Substitutions in a nanobody against a Chryseobacterium YD repeat-containing protein

Target, a Chryseobacterium YD repeat-containing protein or one domain of it: MNISYYDFQNLTDRQTQYELVLTHGRIISERMVSQSRYVLYEISNFSVELIYDNMHNKIIGMNLFEKHSSYR

Starting binder, a nanobody of 126 residues: QVQLVESGGGPVEAGGSLRLSCAASGRGLEDYVIAWFRQAPGKEREFLSVLGWSGLILSIADSVKGRFTMSRDPAKITVYLQMNGLKPEDTAVYYCAAGPLVLYRGRTRPSAYADWGQGTQVTVSS

Backbone model:
């Protein structure tokens, strides 16, 4: 999939953003913080971090990074 | 858990069209993807297409691309499979299936889906 950071950021529907990340994203890293799981995905030339509620198997947040990155 | 009921199957002549419906019920439906599969006698279940809650078609099999499409009516919690240009080889039992979005990785195998309907028969005559 080839989508620019700006085009992704300008999607107004958060559910569409989640679906694109989970369909086309490549997992770079995972980390646990408290009761949440943070998963970093690579998409085209940018990164998206999805934040999961482990108890309910649900996405509760998202962070965008214009360049590929790795976090701890 | 998602409950699924297919309908709309039946006999149809080659070249004809048919629209299948999949009625979904359950909590948190926005957290699921809905897929269509089919199974001809003596064959494994074949992936056809998968749709997200947003209405985005996340994947569609090359064998039906251009002839089949998916859509949904969120007000009725119904997912449709529109089948055009039907051929005798499309004869099969058609199933809808649901799997959690967060576990979806472009997987087209039946094992990726936890909830299944009972199926609806489509028979295409020459």
């Amino acid at each position: 999939m080839n989508i620019s950071y700006y085009d992704f950021q300008n999607l107004t529907d958060r559910q569409t953003q989640y679906e694109l990340v989970l369909t086309h994203g490549r997992i770079i890293s995972e980390r646990m913080v408290s009761q949440s799981r943070y998963v970093l995905y690579e998409i085209s030339n940018f990164s998206v971090e999805l934040i999961y509620d482990n108890m309910h198997n649900k996405i509760i947040g998202m962070n965008l990074f214009e360049k590929h990155s790795s976090y701890r | 858990q998602v409950q699924l009921v297919e309908s709309g199957g039946g006999p149809v002549e080659a070249g004809g069209s048919l629209r299948l419906s999949c009625a979904a019920s359950g909590r948190g439906l926005e957290d699921y993807v809905i897929a269509w599969f089919r199974q001809a006698p003596g064959k494994e279940r074949e992936f056809l297409s998968v749709l997200g809650w947003s209405g985005l078609i996340l994947s569609i099999a090359d064998s039906v691309k251009g002839r089949f499409t998916m859509s949904r009516d969120p007000a009725k919690i119904t997912v449709y499979l529109q089948m055009n240009g039907l051929k005798p080889e499309d004869t099969a039992v058609y199933y809808c299936a649901a799997g959690p979005l967060v576990l979806y990785r472009g997987r087209t195998r039946p094992s990726a889906y936890a909830d299944w309907g009972q199926g609806t028969q489509v028979t295409v005559s020459s």

The site on the target includes the helical residues Q15, T16, Y18, E19, L20, L22 and T23, the loop residue D13, and the strand residues I27, E30, R37, Y52, N57, K58 and I59. Numbering runs sequentially along each chain and follows no antibody scheme. All structures and binding outcomes here are computed, and none is measured. The starting binder has no reliably predicted placement on the target. Each round modifies the best design so far, called the template.

In round 1 the binder is changed by V102L, in CDR3. What follows for predicted binding is no net effect. Leucine is a slightly longer hydrophobic side chain, but neither version can be placed with confidence, so there are no contacts to compare. V102 stays.

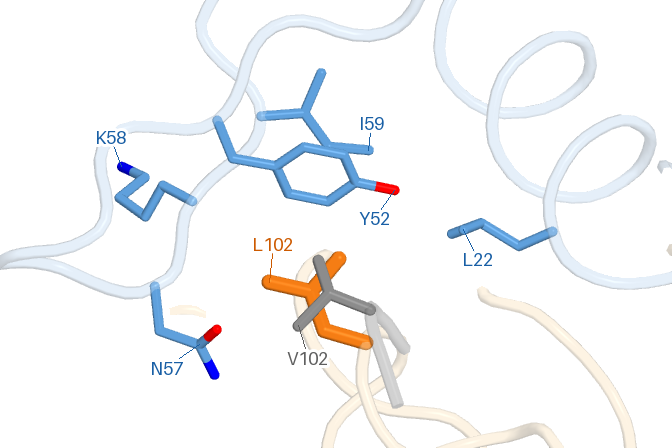
V102L, with the old side chain in gray, the new one in orange, and target L22, Y52, N57, K58 and I59 in blue. Each close-up shows one of several predicted models, with close polar atoms joined by dashes; the discussion ignores those that don't recur across predictions.

The R105V variant of round 2 is predicted to associate about as readily as the template. Trading a long, positive CDR3 side chain for a short hydrophobic one leaves the placement unresolved, and R105 stays.

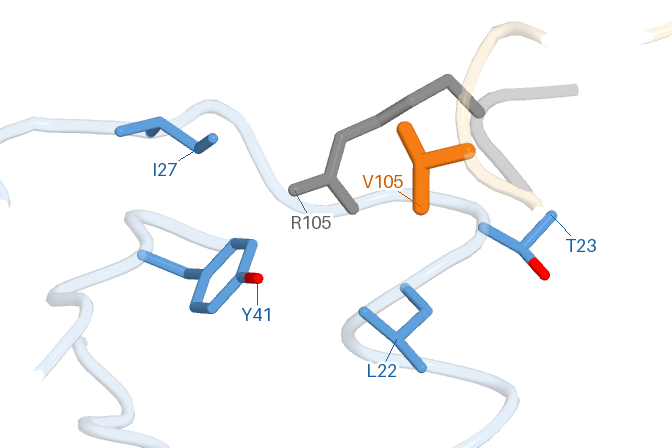
R105V with target L22, T23, I27 and Y41.

Round 3 scores G99L, in CDR3. Predicted verdict: gain. The binder now has a defined pose, although L99 makes no consistent contact with the target. Leucine allows fewer backbone conformations than glycine, so it may steady the loop that presents binder L101 and V102. G99L enters the template.

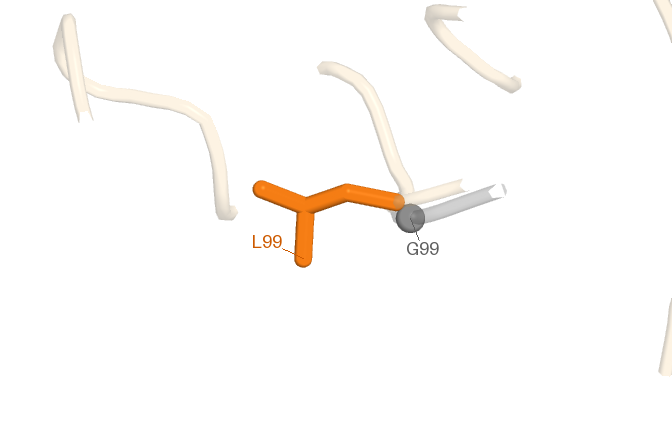
G99L, with no target residue near enough to be drawn.

If V102T is introduced, in round 4, the verdict for predicted binding is essentially no change. Binder V102 rests against target Y52, N57 and I59. Threonine has nearly the same shape, keeps the packing with Y52 and I59, and hydrogen bonds to N57. That bond may only repay the cost of taking a hydroxyl out of water. V102 stays.

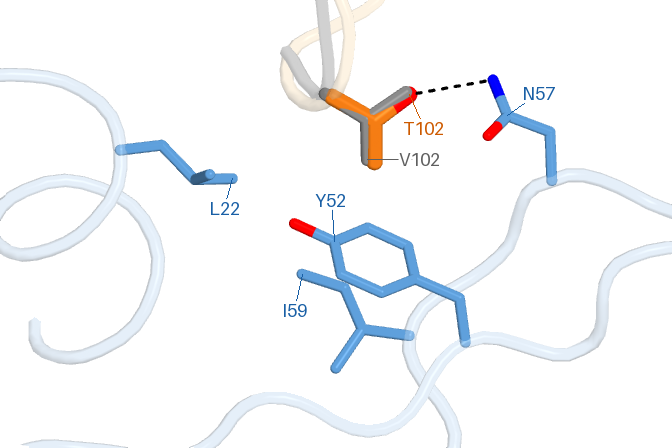
V102T with target L22, Y52, N57 and I59.

Round 5 changes the binder by D31F, in CDR1, and predicted binding suffers. Binder D31 only grazes target K58, yet with phenylalanine the pose becomes uncertain. Opposite charges attract even without close packing, so losing the acid plausibly matters. D31 stays.

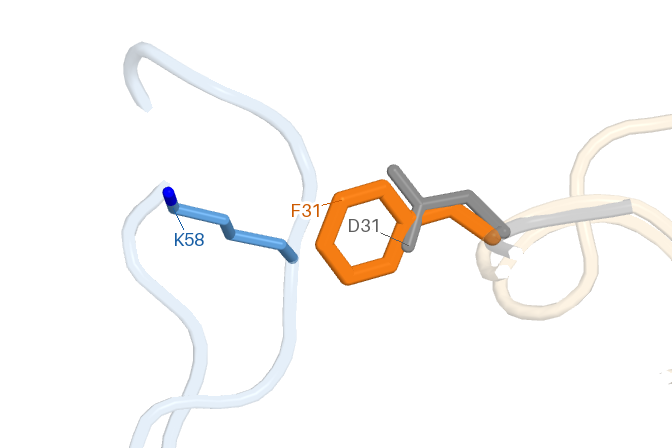
D31F with target K58.

In round 6 the V102Q variant is predicted to associate less readily than the template. Valine's packing against target Y52, N57 and I59 gives way to an unsettled placement. Since threonine is tolerated, the likely trouble is glutamine's length and flexibility more than its polarity. The template keeps valine.

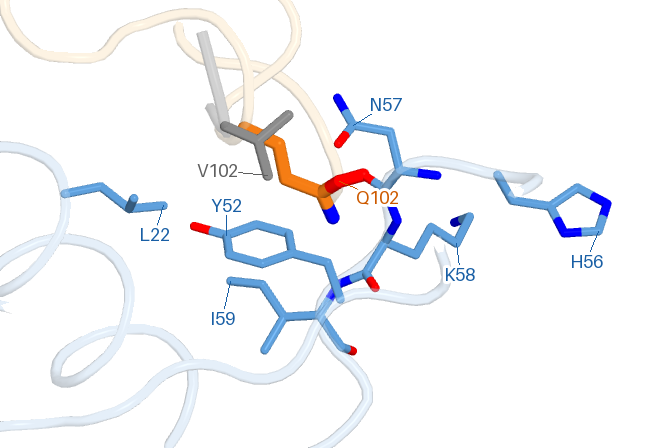
V102Q with target L22, Y52, H56, N57, K58 and I59.

Round 7 scores L101F, in CDR3. Predicted verdict: loss. Binder L101 lies against E19 and L22 on the target helix, whereas the variant has no dependable pose. Phenylalanine is also hydrophobic, which suggests that its flat, rigid ring is a poor shape for this spot. L101 stays.

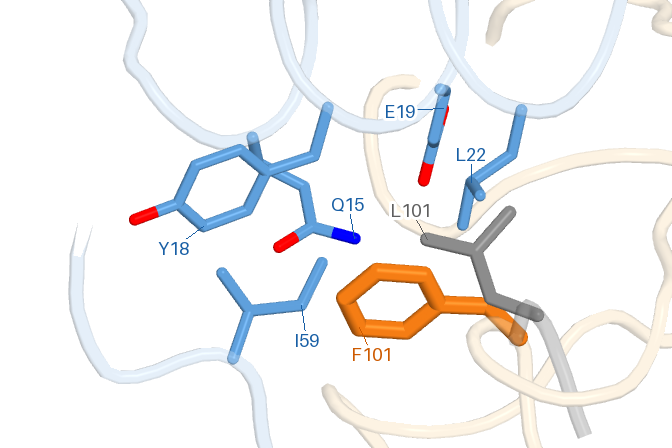
L101F with target Q15, Y18, E19, L22 and I59.

If L101Y is introduced, in round 8, the verdict for predicted binding is severe impairment. Leucine's fit against target E19 and L22 again yields to an uncertain pose. Tyrosine probably shares phenylalanine's shape problem and adds a hydroxyl that is costly to bury. Leucine is retained.

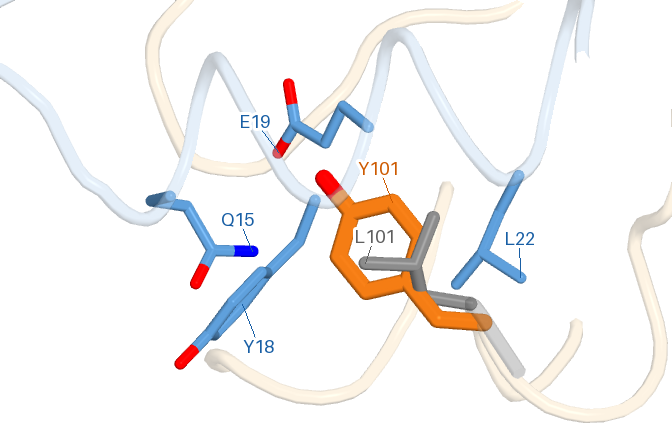
L101Y laid onto the template's pose, with target Q15, Y18, E19 and L22.

In round 9 the binder is changed by S54T, in CDR2. What follows is weaker predicted binding. Binder S54 holds target E19 through both backbone and side-chain hydrogen bonds. Threonine keeps a hydroxyl, but the variant cannot be placed reliably, perhaps because the extra methyl crowds this arrangement. S54 stays.

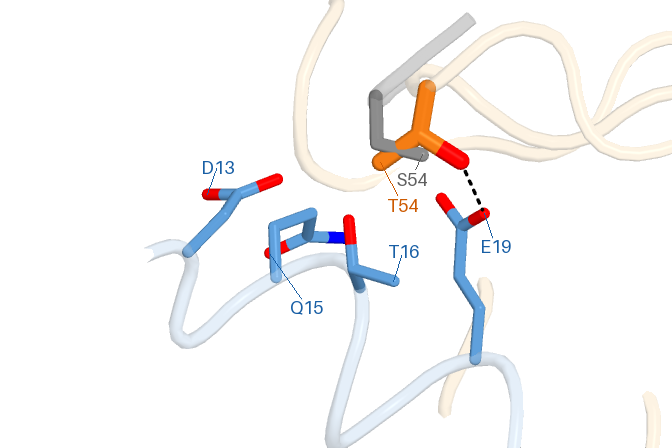
S54T with target D13, Q15, T16 and E19.

The round 10 variant, with W53K and L58R in CDR2, is expected to associate less readily than the template. Binder W53 leans on target Q15 and makes a backbone hydrogen bond to E19, while binder L58 brushes target E19 and T23. Positive charges might seem suited to a glutamate, yet the pose becomes unclear. Neither substitution can be blamed alone, and both are dropped.

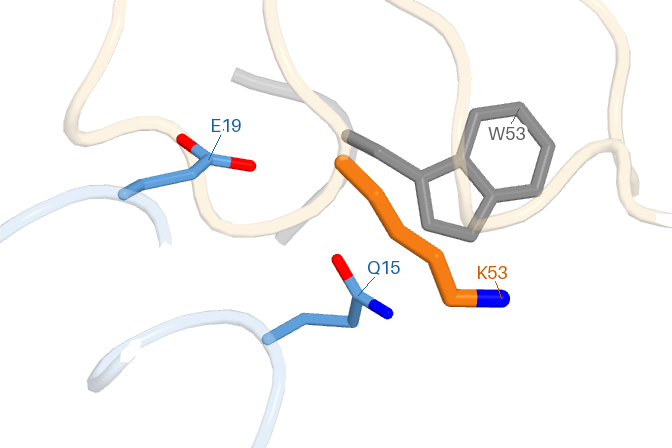
W53K with target Q15 and E19.

Round 11 scores S54A. Predicted verdict: loss. Alanine removes the hydroxyl that bonds to target E19, and no clear placement remains. Small size alone appears insufficient here, and serine is kept.

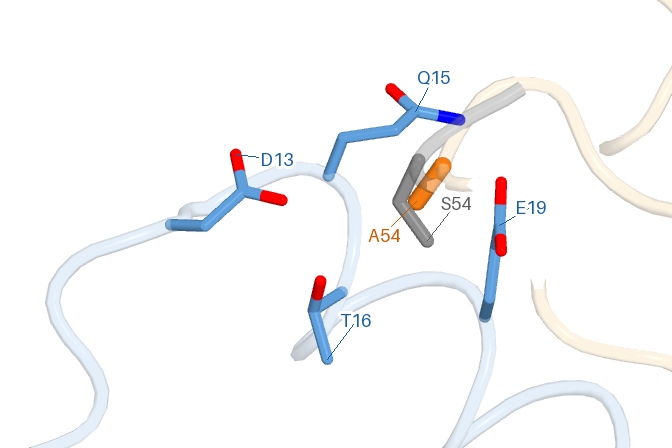
S54A with target D13, Q15, T16 and E19.

If S54M is introduced, in round 12, the computed verdict for binding is a large impairment, with no trustworthy pose. Methionine both removes the hydroxyl that serves target E19 and adds bulk, perhaps combining the faults of alanine and threonine. S54 stays.

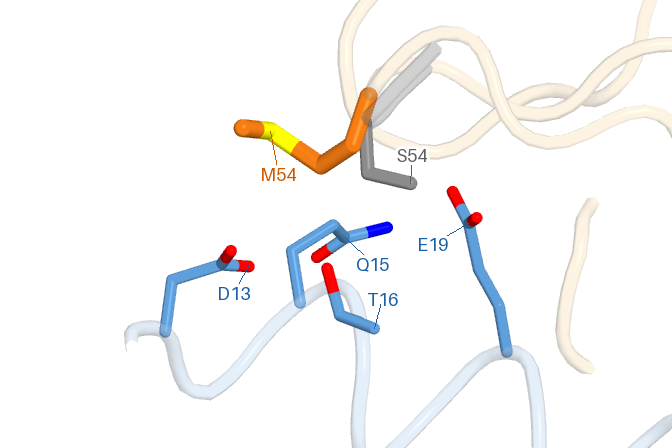
S54M with target D13, Q15, T16 and E19.

Round 13 changes the binder by G52L and L58F, both in CDR2, and predicted binding declines. Both original residues lightly touch target E19, with binder L58 also reaching target T23, while the variant's placement is uncertain. Added bulk may crowd the helix, but the two effects cannot be separated. Neither substitution is kept.

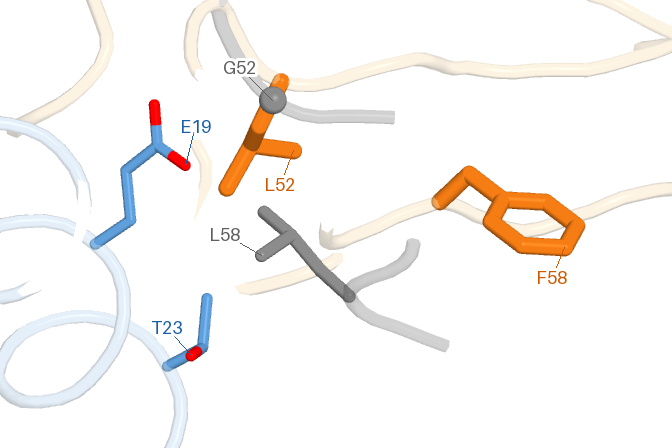
G52L and L58F with target E19 and T23.

In round 14 the L58M variant is predicted to associate more readily than the template. Where leucine only skims the helix, methionine packs against target E19, possibly because its unbranched chain adapts to the surface. Elsewhere, binder S54 gains a hydrogen bond to target T16, and binder L56 and V102 gain packing against target E19 and K58, respectively. Binder Y104 loses its packing with target T23. L58M joins the template.

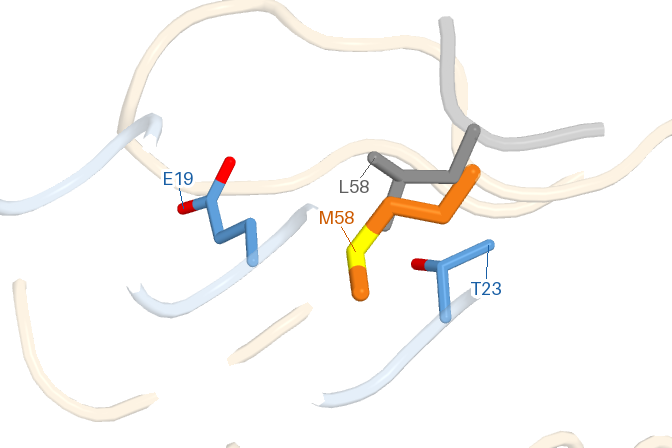
L58M with target E19 and T23.

Round 15 scores W53Y with L56I, both in CDR2. Predicted verdict: gain. Binder Y53 keeps the backbone hydrogen bond to target E19 but lacks tryptophan's packing with Q15. Binder I56 covers target E19 and L20 as leucine does. Farther off, binder M58 gains packing with target L22, binder L101 reaches target I59, and binder R105 forms a salt bridge with target E30, while the bond from binder S54 to target T16 disappears. The benefit may come from a small resettling of the interface. Credit belongs to the pair, and both are carried forward.

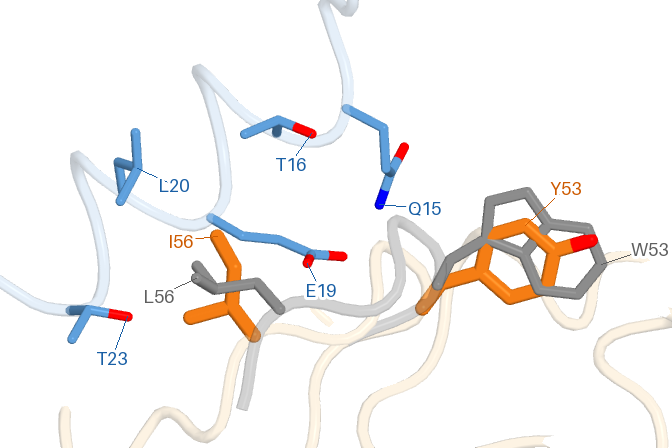
W53Y and L56I with target Q15, T16, E19, L20 and T23.

If G52H is introduced, in round 16, the verdict for predicted binding is severe impairment. Binder G52 just reaches target E19, and with histidine the pose is no longer credible. A ring here probably intrudes where CDR2 meets the glutamate, a reading also consistent with the variant containing G52L. Glycine stays.

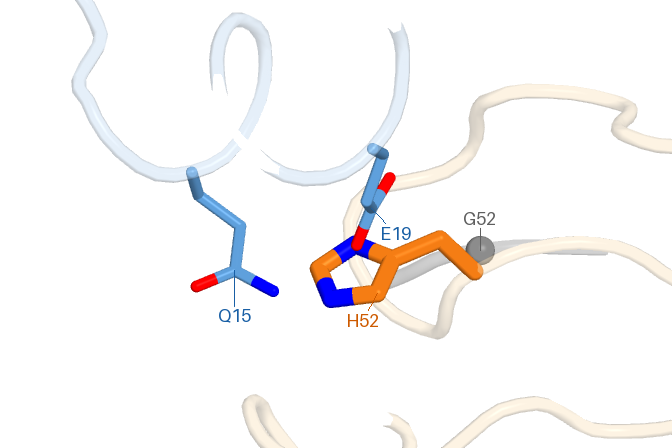
G52H laid onto the template's pose, with target Q15 and E19.

In round 17 the binder is changed by E30F, in CDR1. What follows for predicted binding is impairment. The backbone hydrogen bond to target Q15 survives, so the contacts do not explain the loss. The binder keeps E30.

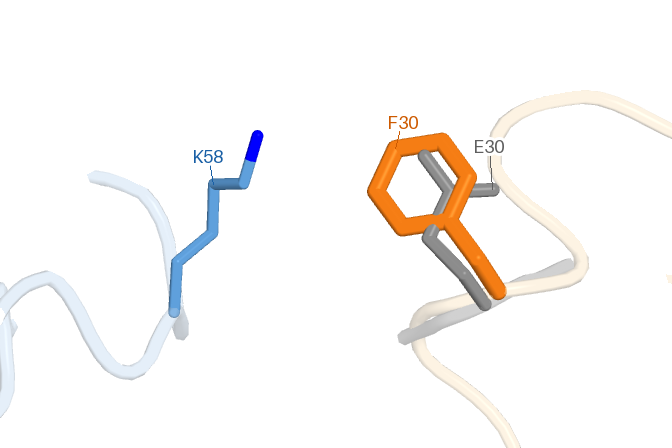
Binder E30F with target K58.

The R107Y variant of round 18 is predicted to associate more readily than the template. Neither side chain at this CDR3 position has a lasting contact with the target. Binder Y104 gains packing against target L22 as binder M58 loses it, and binder S54 loses packing with target Q15. The effect is presumably indirect, perhaps through the shape of the loop. R107Y enters the template.

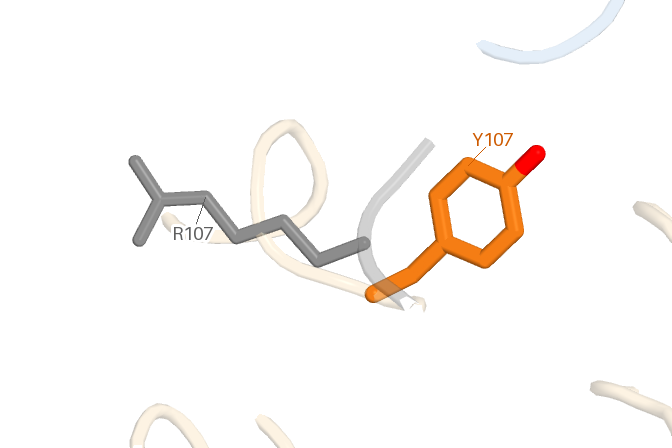
R107Y, with no target residue near enough to be drawn.

Round 19 scores Y104F with A112G, both in CDR3. Predicted verdict: neutral. Binder F104 sits against target L22 as tyrosine does, suggesting that the ring suffices for this contact. Binder position 112 has no steady partner on the target in either form, and binder L101 loses packing with target E19. The pair is not adopted.

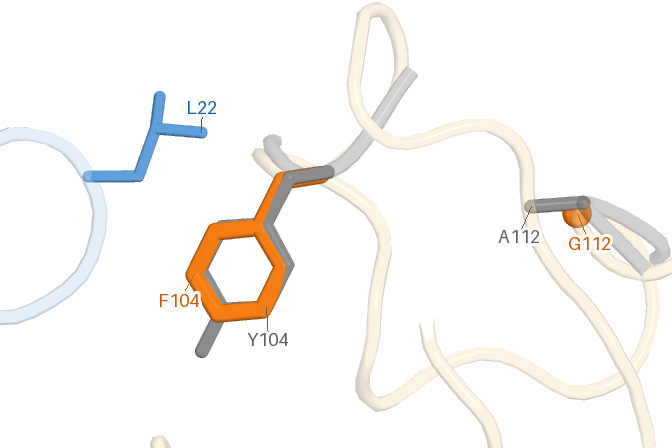
Y104F and A112G with target L22.

The best design overall is the template from round 18, carrying W53Y, L56I, L58M, G99L and R107Y. Its predicted binding is far better than that of the start, although its modelled interface is only moderately confident.

Final binder: QVQLVESGGGPVEAGGSLRLSCAASGRGLEDYVIAWFRQAPGKEREFLSVLGYSGIIMSIADSVKGRFTMSRDPAKITVYLQMNGLKPEDTAVYYCAALPLVLYRGYTRPSAYADWGQGTQVTVSS

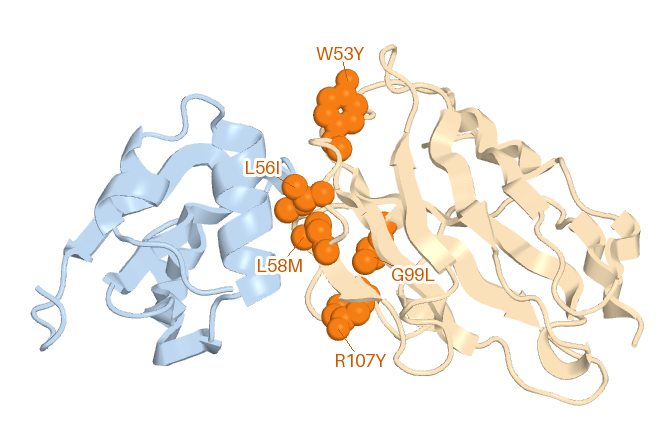
The whole final complex, with the target in pale blue, the binder in pale orange, and side chains that differ from the start as orange spheres.

The predictions favor a binder that surrounds target E19 with hydrogen bonds and closely fitted packing. In the binder's CDR2, that means glycine at 52 and serine at 54, with Y53 adding a backbone hydrogen bond and, in the final model, packing against target Q15. Binder position 56 suits an aliphatic side chain over target E19 and L20, and position 58 suits flexible methionine.

In CDR3, they favor leucine at 101 against target E19, L22 and I59, and a compact branched residue, valine or threonine, at 102 beside target Y52 and N57. An aromatic ring at binder 104 covers target L22. Charged pairs complete the interface, binder D31 with target K58 and binder R105 with target E30, although R105, which rests on target I27, also lies near the like charge of target R37. Binder L99 and Y107 are favored without steady contacts of their own, so residues that may shape the loop deserve attention too.

The predictions argue against bulk at binder 52, threonine, alanine or methionine at 54, aromatic rings at 101, glutamine at 102, paired positive charges at 53 and 58, and phenylalanine in place of the acids at 30 and 31.